The binder covers a largely hydrophobic stretch of β-sheet on dynein light chain Tctex-type 1 from Alveolata, along with the sheet's exposed edge and a neighbouring helix that carries acidic residues.

Target sequence: MADDSHSGEESAWSNDEIEKIVVDVLDSLLKNKEYQEEMVPYWIDEICETTTERLNELKKSFKYIVSCVLMQRNGAGLHTVTSCFWDTVNDGVFTYVWPKEKSKDQVKKSLYCILTVFGVEY

Starting minibinder, 66 residues: SREEAIMEFIERTFEIVQKIRAEDPGAKIWMKIRMNADDDDDDDDDEEIELVQIGDEFYLKIRRRQ

Predicted complex (target, then binder):
Amino acid sequence: MADDSHSGEESAWSNDEIEKIVVDVLDSLLKNKEYQEEMVPYWIDEICETTTERLNELKKSFKYIVSCVLMQRNGAGLHTVTSCFWDTVNDGVFTYVWPKEKSKDQVKKSLYCILTVFGVEY
Amino acid sequence: SREEAIMEFIERTFEIVQKIRAEDPGAKIWMKIRMNADDDDDDDDDEEIELVQIGDEFYLKIRRRQ
Repeated sequence: MADDSHSGEESAWSNDEIEKIVVDVLDSLLKNKEYQEEMVPYWIDEICETTTERLNELKKSFKYIVSCVLMQRNGAGLHTVTSCFWDTVNDGVFTYVWPKEKSKDQVKKSLYCILTVFGVEY
Repeated sequence: SREEAIMEFIERTFEIVQKIRAEDPGAKIWMKIRMNADDDDDDDDDEEIELVQIGDEFYLKIRRRQ
């Protein structure tokens, strides 16, 4: 009974675990930020580094590839992000679009991020 | 193979950027892809792929960690 909380195919891909990491990283780094071109290199680098570190802490048998697209919306256009990444065998793919949901912050000229985590099983 | 899967992922990511450009031509877009190194290798440098925009063109820049 005592080992039930961390059992269940510990090497398996879990969208819930990936999502928690991604949301925490993006909220921590981008919340309340507006697009600043000179800051983008620093933000995107920190997002990639922190996400990779958190993923490695899961101690799963995956090689992680983290893709971060950071952008400024230049008009009233919609960002429609339907990630079409496919599992190619034992792979996992998780894509997240920040800011989450259609909050009222999305109607302002704001920073958008598309973070995709791709996992290739060892 | 793992190499083929990685290449497909990079291609799909680039396709997403192209779709965003088509929907919002004025958007300023930056992309970075980070891949952790294999654990079994003594030479464990992570690789990064950056999308660099020069004018209206996008280029992929590959660099090792730091």

The binder's first strand pairs with the target's edge strand through backbone hydrogen bonds to Tyr64, Val66, Cys68 and Leu70. Its first helix lies across target Ile65, Met71, Phe85 and Phe118. All structures and binding outcomes here are computed, with no experiment behind them.

## Trial 1: Asp24→Thr, Glu48→Asn

These binder mutations are predicted to make it neither tighter nor looser. In a loop, Thr24 gives up the aspartate's salt bridge to target Arg73 and hydrogen bond to the target's Asn74 backbone. On the second strand, Asn48 removes a negative charge near target Asp45. The effects may cancel, or both may be small. The starting design remains the current lead.

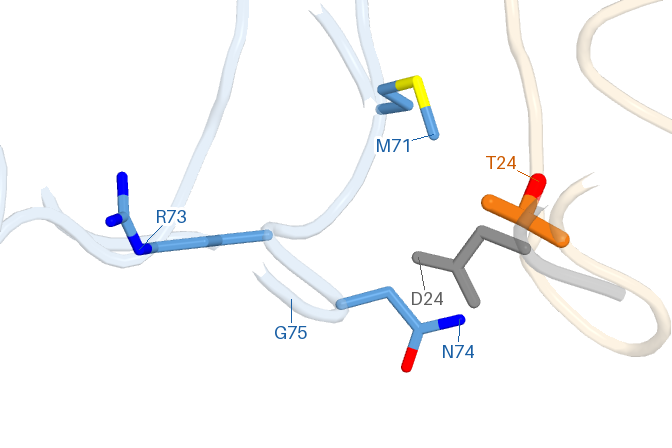
Asp24→Thr near target Arg73 and Asn74, with the old side chain gray, the new one orange and target residues blue. Each close-up shows one of several predicted models, with close polar atoms joined by dashes; a bond that most other predictions lack is treated as absent in the text.

## Trial 2: Ala5→Ser, Ile6→Leu, Arg12→Glu, Ile29→Val

Predicted binding moves downward, and the variant cannot be placed reliably. The original helix residues Ala5, Ile6 and Arg12 rest against target Phe118, Ile65 and Trp86, respectively. Disturbing that face may be costly, but no mutation can be singled out.

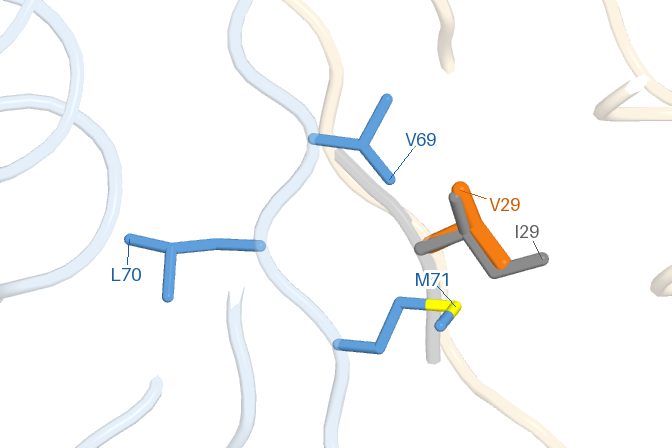
Ile29→Val beside target Val69, Leu70 and Met71.

## Trial 3: Ile16→Met, Asn36→Pro

With this pair, modelled association improves greatly. From the helix, the longer Met16 keeps target Phe85 and also reaches Ile114. At the end of the first strand, Pro36 trades hydrogen bonds with target Asn56, Lys63 and Tyr64 for packing against Lys63, Tyr64 and Ile65. Better nonpolar fit at either site could explain the gain. Both mutations enter the current lead.

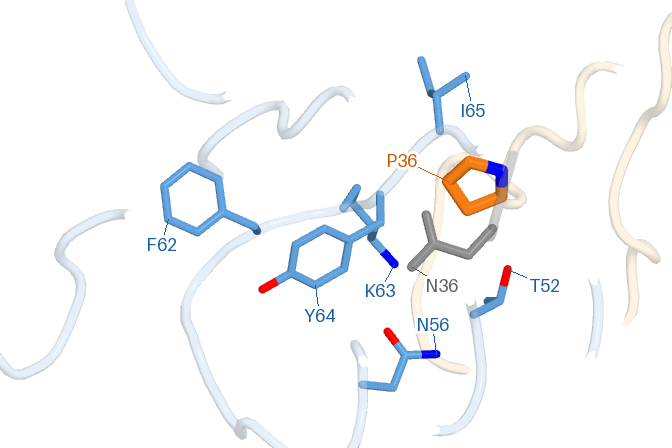
Asn36→Pro among target Asn56, Lys63, Tyr64 and Ile65.

## Trial 4: Met31→Leu, Lys32→Thr

Predicted binding after these mutations is reduced. Leu31 still meets target Val69. Thr32 keeps the strand pairing and target Ile44, but loses the lysine's salt bridge to Asp45 and packing on Cys48. Those losses may matter here, though Leu31 could equally be responsible. The current lead stands.

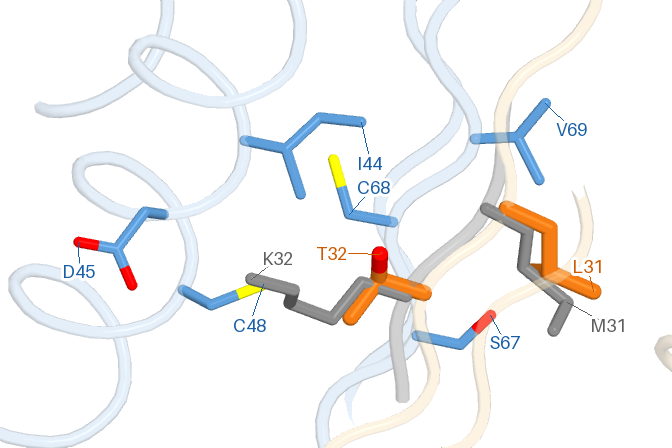
Met31→Leu and Lys32→Thr near target Ile44, Asp45, Cys48 and Val69.

## Trial 5: Phe9→Met, Glu23→Tyr, Arg34→His, Pro36→Tyr

Computed binding is far worse than that of the current lead. Met9 loses target Trp86, Tyr23 settles against target Val81, and His34 keeps the arginine's partners. Tyr36 shifts from target Tyr64 to Val120, which binder Arg2 and Ile6 no longer touch. The bulky ring may be displacing the start of the helix.

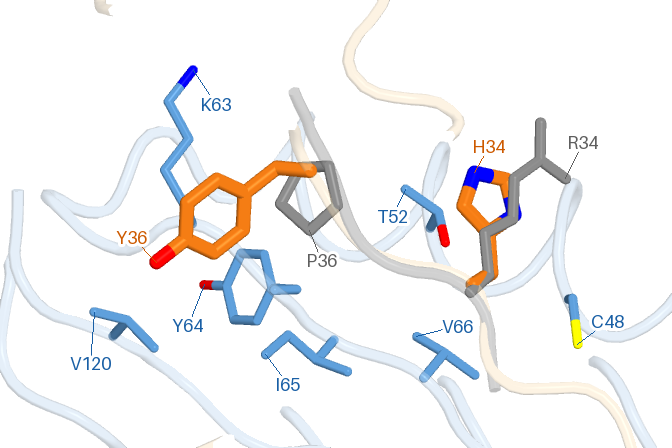
Arg34→His and Pro36→Tyr near target Cys48, Lys63, Ile65 and Val120.

## Trial 6: Trp30→Phe, Met31→Leu

This pair is expected to make a looser binder. Phe30 lacks the indole nitrogen that hydrogen-bonds to target Tyr35 and also loses Pro41, while Leu31 only grazes target Val69. Leu31 is shared with trial 4, suggesting that flexible methionine fits this strand position better, though neither trial isolates it.

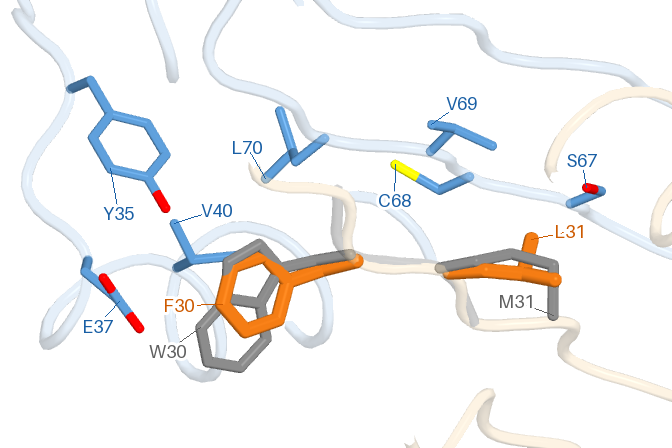
Trp30→Phe and Met31→Leu near target Tyr35, Val40 and Val69.

## Trial 7: Glu8→Asp, Lys28→Pro, Met31→Arg, Lys32→Arg

Predicted binding moves sharply downward, leaving no dependable model of the complex. Proline cannot donate a backbone hydrogen bond where Lys28 pairs with target Gln72, and Arg31 would bring a charge against target Val69. Either could plausibly disrupt the strand pairing.

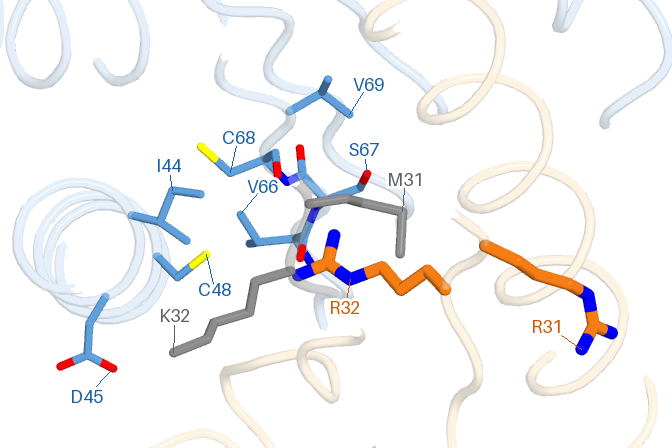
Met31→Arg and Lys32→Arg, laid onto the earlier design's pose, near target Asp45 and Val69.

## Trial 8: Phe9→Tyr, Lys32→Phe, Ile33→Ser, Arg34→Ser

With these mutations, modelled association deteriorates severely, and the binder's placement is uncertain. Tyr9 adds a hydroxyl to a ring seated against target Ile65 and Phe118. The strand loses its positive charges facing target Asp45 and Glu49, and its isoleucine against target Ser67. Any of these could contribute.

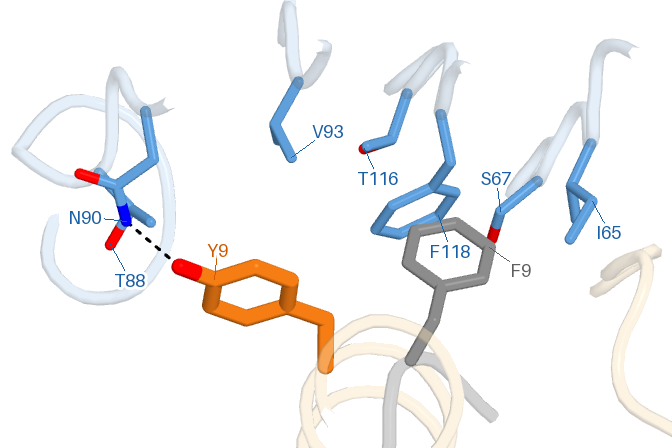
Phe9→Tyr among target Ile65, Ser67, Thr116 and Phe118.

## Trial 9: Ile20→Leu, Ile29→Val, Trp30→Phe, Lys32→Thr

Predicted binding after these mutations is improved. Where Ile20 meets only target Met71, Leu20 also reaches Val81, Tyr112 and Ile114. Val29 closes on the same methionine from the loop. Phe30 and Thr32 preserve the strand pairing but forfeit the hydrogen bond to target Tyr35 and the salt bridge to Asp45, so neither appears essential. The added hydrophobic packing probably outweighs them. All four mutations join the current lead.

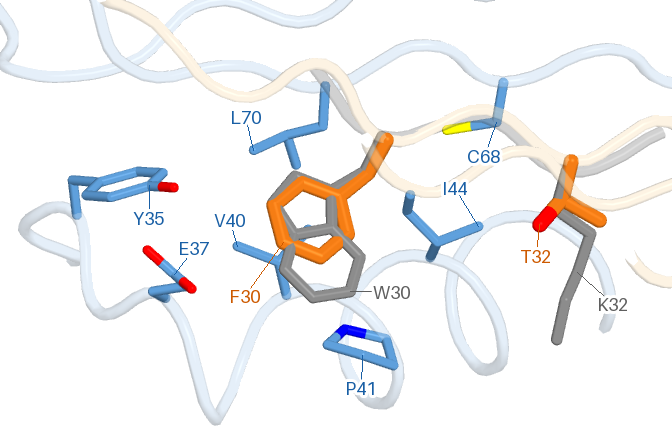
Trp30→Phe and Lys32→Thr near target Tyr35, Val40, Pro41 and Ile44.

## Trial 10: Arg34→Met, Pro36→Met, Asp38→Leu, Arg63→Lys

Computed binding is much worse than that of the current lead. Met34 cannot keep the salt bridges that Arg34 now makes to target Asp45 and Glu49, and Leu38 loses the loop's salt bridge to target Lys63. Binder Lys63 makes no lasting contact. Met36 restores backbone pairing with target Tyr64, apparently too little to offset the lost charge pairs.

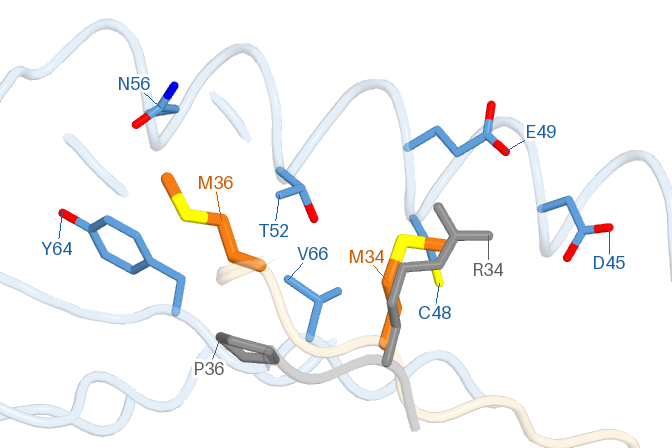
Arg34→Met and Pro36→Met near target Asp45, Glu49, Asn56 and Tyr64.

## Trial 11: Glu8→Lys, Leu20→Arg

These mutations are predicted to make a far looser binder. Position 8 stays clear of the target with either side chain. Arg20 keeps target Met71 but loses Val81, Tyr112 and Ile114, and binder Met16 also leaves Ile114. A charge at this hydrophobic patch is the likelier cause.

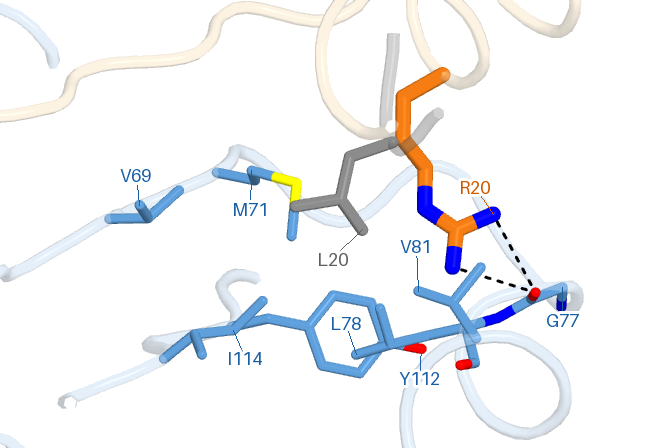
Leu20→Arg among target Met71, Val81, Tyr112 and Ile114.

## Trial 12: Leu20→Ile, Thr32→Glu, Arg34→Tyr, Arg63→Tyr

The predicted direction for binding is steeply downward. Ile20 retreats to target Met71 alone. Glu32 puts a negative charge beside target Asp45, Tyr34 loses the arginine's salt bridges, and binder Tyr63 finds no stable partner. Poorer packing and poorer charge matching may both contribute.

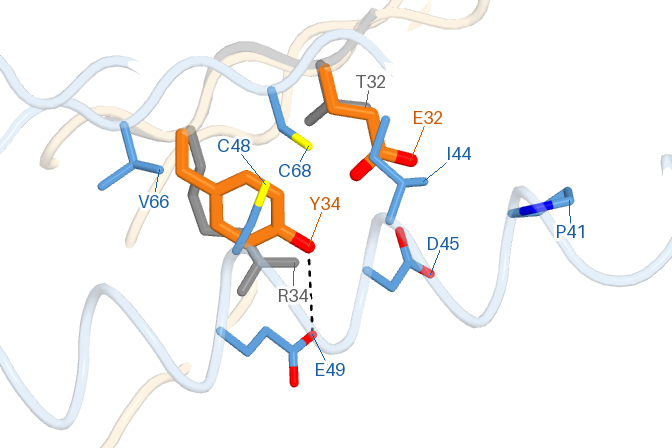
Thr32→Glu and Arg34→Tyr facing target Ile44, Asp45, Cys48 and Glu49.

## Trial 13: Arg12→Lys, Ala27→Met, Phe30→Tyr, Asp38→Asn

With this set, modelled association deteriorates. Lys12 gains target Trp86 and Thr88, Met27 reaches target Met71 and Arg73, and Tyr30 hydrogen-bonds to target Glu37. However, Tyr30 leaves target Pro41, Val29 leaves target Met71, and Asn38 loses the salt bridge to target Lys63. The losses seem to count for more than the gains.

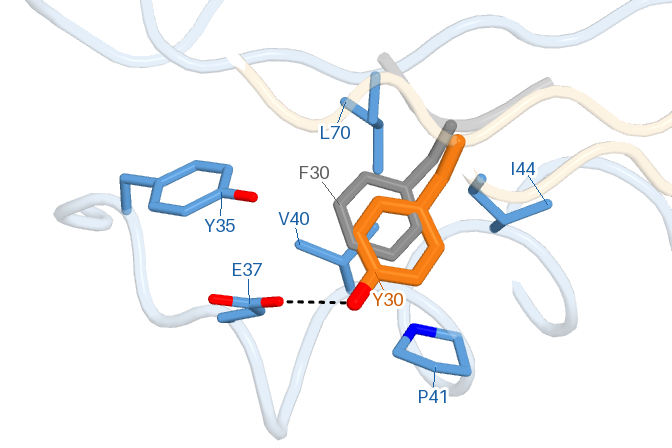
Phe30→Tyr beside target Glu37, Val40 and Pro41.

## Trial 14: Lys19→Glu, Leu20→Asn

Predicted binding after this pair is greatly reduced. Position 19 only brushes the target before and after. Polar Asn20 retains just target Met71, as arginine and isoleucine do, again suggesting that leucine's shape and hydrophobicity both matter.

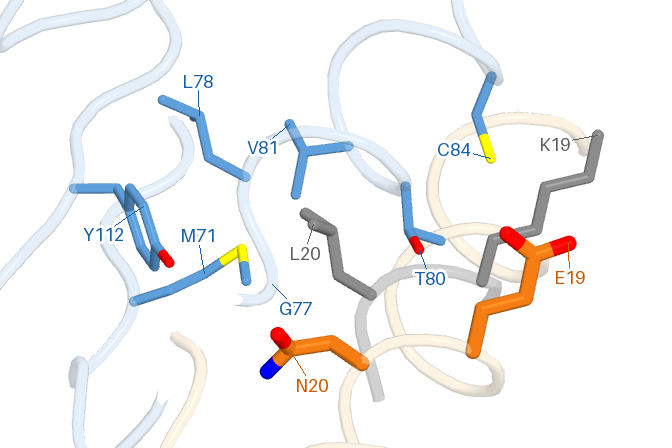
Lys19→Glu and Leu20→Asn near target Met71, Thr80, Val81 and Tyr112.

## Trial 15: Phe9→Asn, Ala27→Leu, Phe30→Tyr, Met31→Ile

Computed binding falls far below that of the current lead. Asn9 hydrogen-bonds to target Thr116 but no longer covers Ile65 and Ser67. Tyr30 again bonds to target Glu37 and loses Pro41. Leu27 stays peripheral, and Ile31 keeps target Val69. Removing the aromatic ring from the sheet is a plausible cause, though not an isolated one.

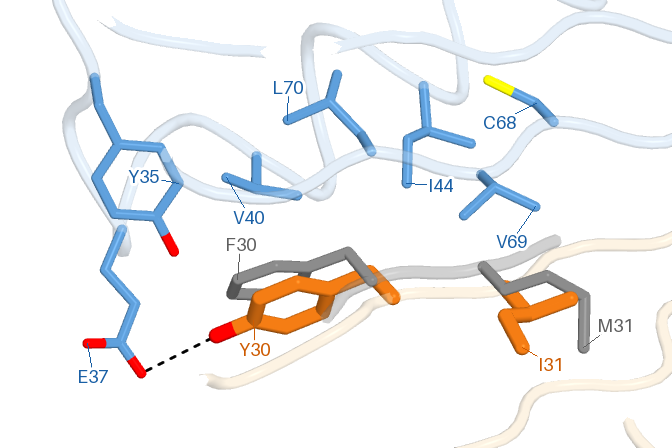
Phe30→Tyr and Met31→Ile near target Glu37, Val40 and Val69.

## Trial 16: Lys19→Ala, Thr32→Gln

This pair is expected to loosen binding considerably. Ala19 gains target Phe85 and Gln32 gains target Cys48, while binder Arg34 loses its salt bridge to target Glu49 and Phe30 slips off target Pro41. Glutamine may unsettle its strand neighbours, but the contacts do not readily explain so large a drop.

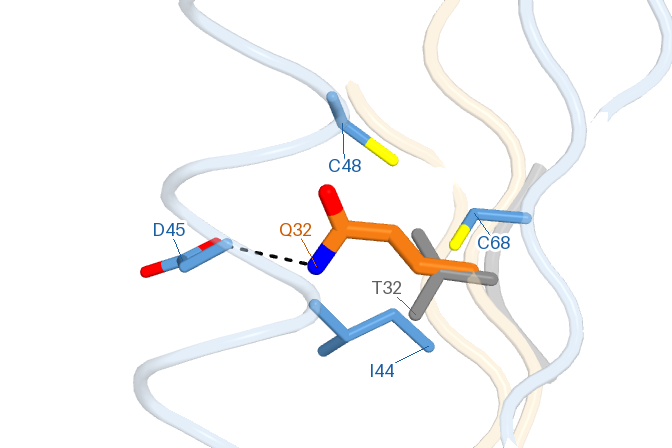
Thr32→Gln beside target Ile44, Asp45, Cys48 and Cys68.

## What the predictions favor

The best design comes from trial 9 and is predicted to bind far better than the start. It carries Ile16→Met, Ile20→Leu, Ile29→Val, Trp30→Phe, Lys32→Thr and Asn36→Pro, and its interface is modelled with confidence.

Final sequence: SREEAIMEFIERTFEMVQKLRAEDPGAKVFMTIRMPADDDDDDDDDEEIELVQIGDEFYLKIRRRQ

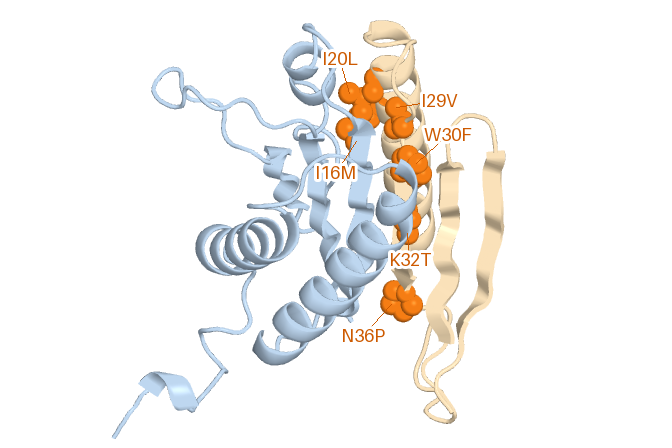
The final complex, with the target pale blue, the binder pale orange and side chains that differ from the start as orange spheres.

Every trial combines mutations, so preferences at single positions are inferences. On the binder's helix, the predictions favor hydrophobic side chains that fit the sheet: Phe9 over target Ile65 and Phe118, Met16 reaching target Ile114, and Leu20 among target Met71, Val81, Tyr112 and Ile114.

Along the strand, they favor backbone pairing from binder positions 30, 32 and 34, with Phe30 against target Val40 and Pro41, Met31 on target Val69, and proline at 36. A compact threonine is accepted at 32. Charges should complement the target's, with Arg34 facing target Asp45 and Glu49, and Asp38 facing target Lys63.

The changes to avoid are polar or charged residues at binder positions 9 and 20, tyrosine at 30, replacements for Met31, an acid at 32, and loss of the charges at 34 and 38.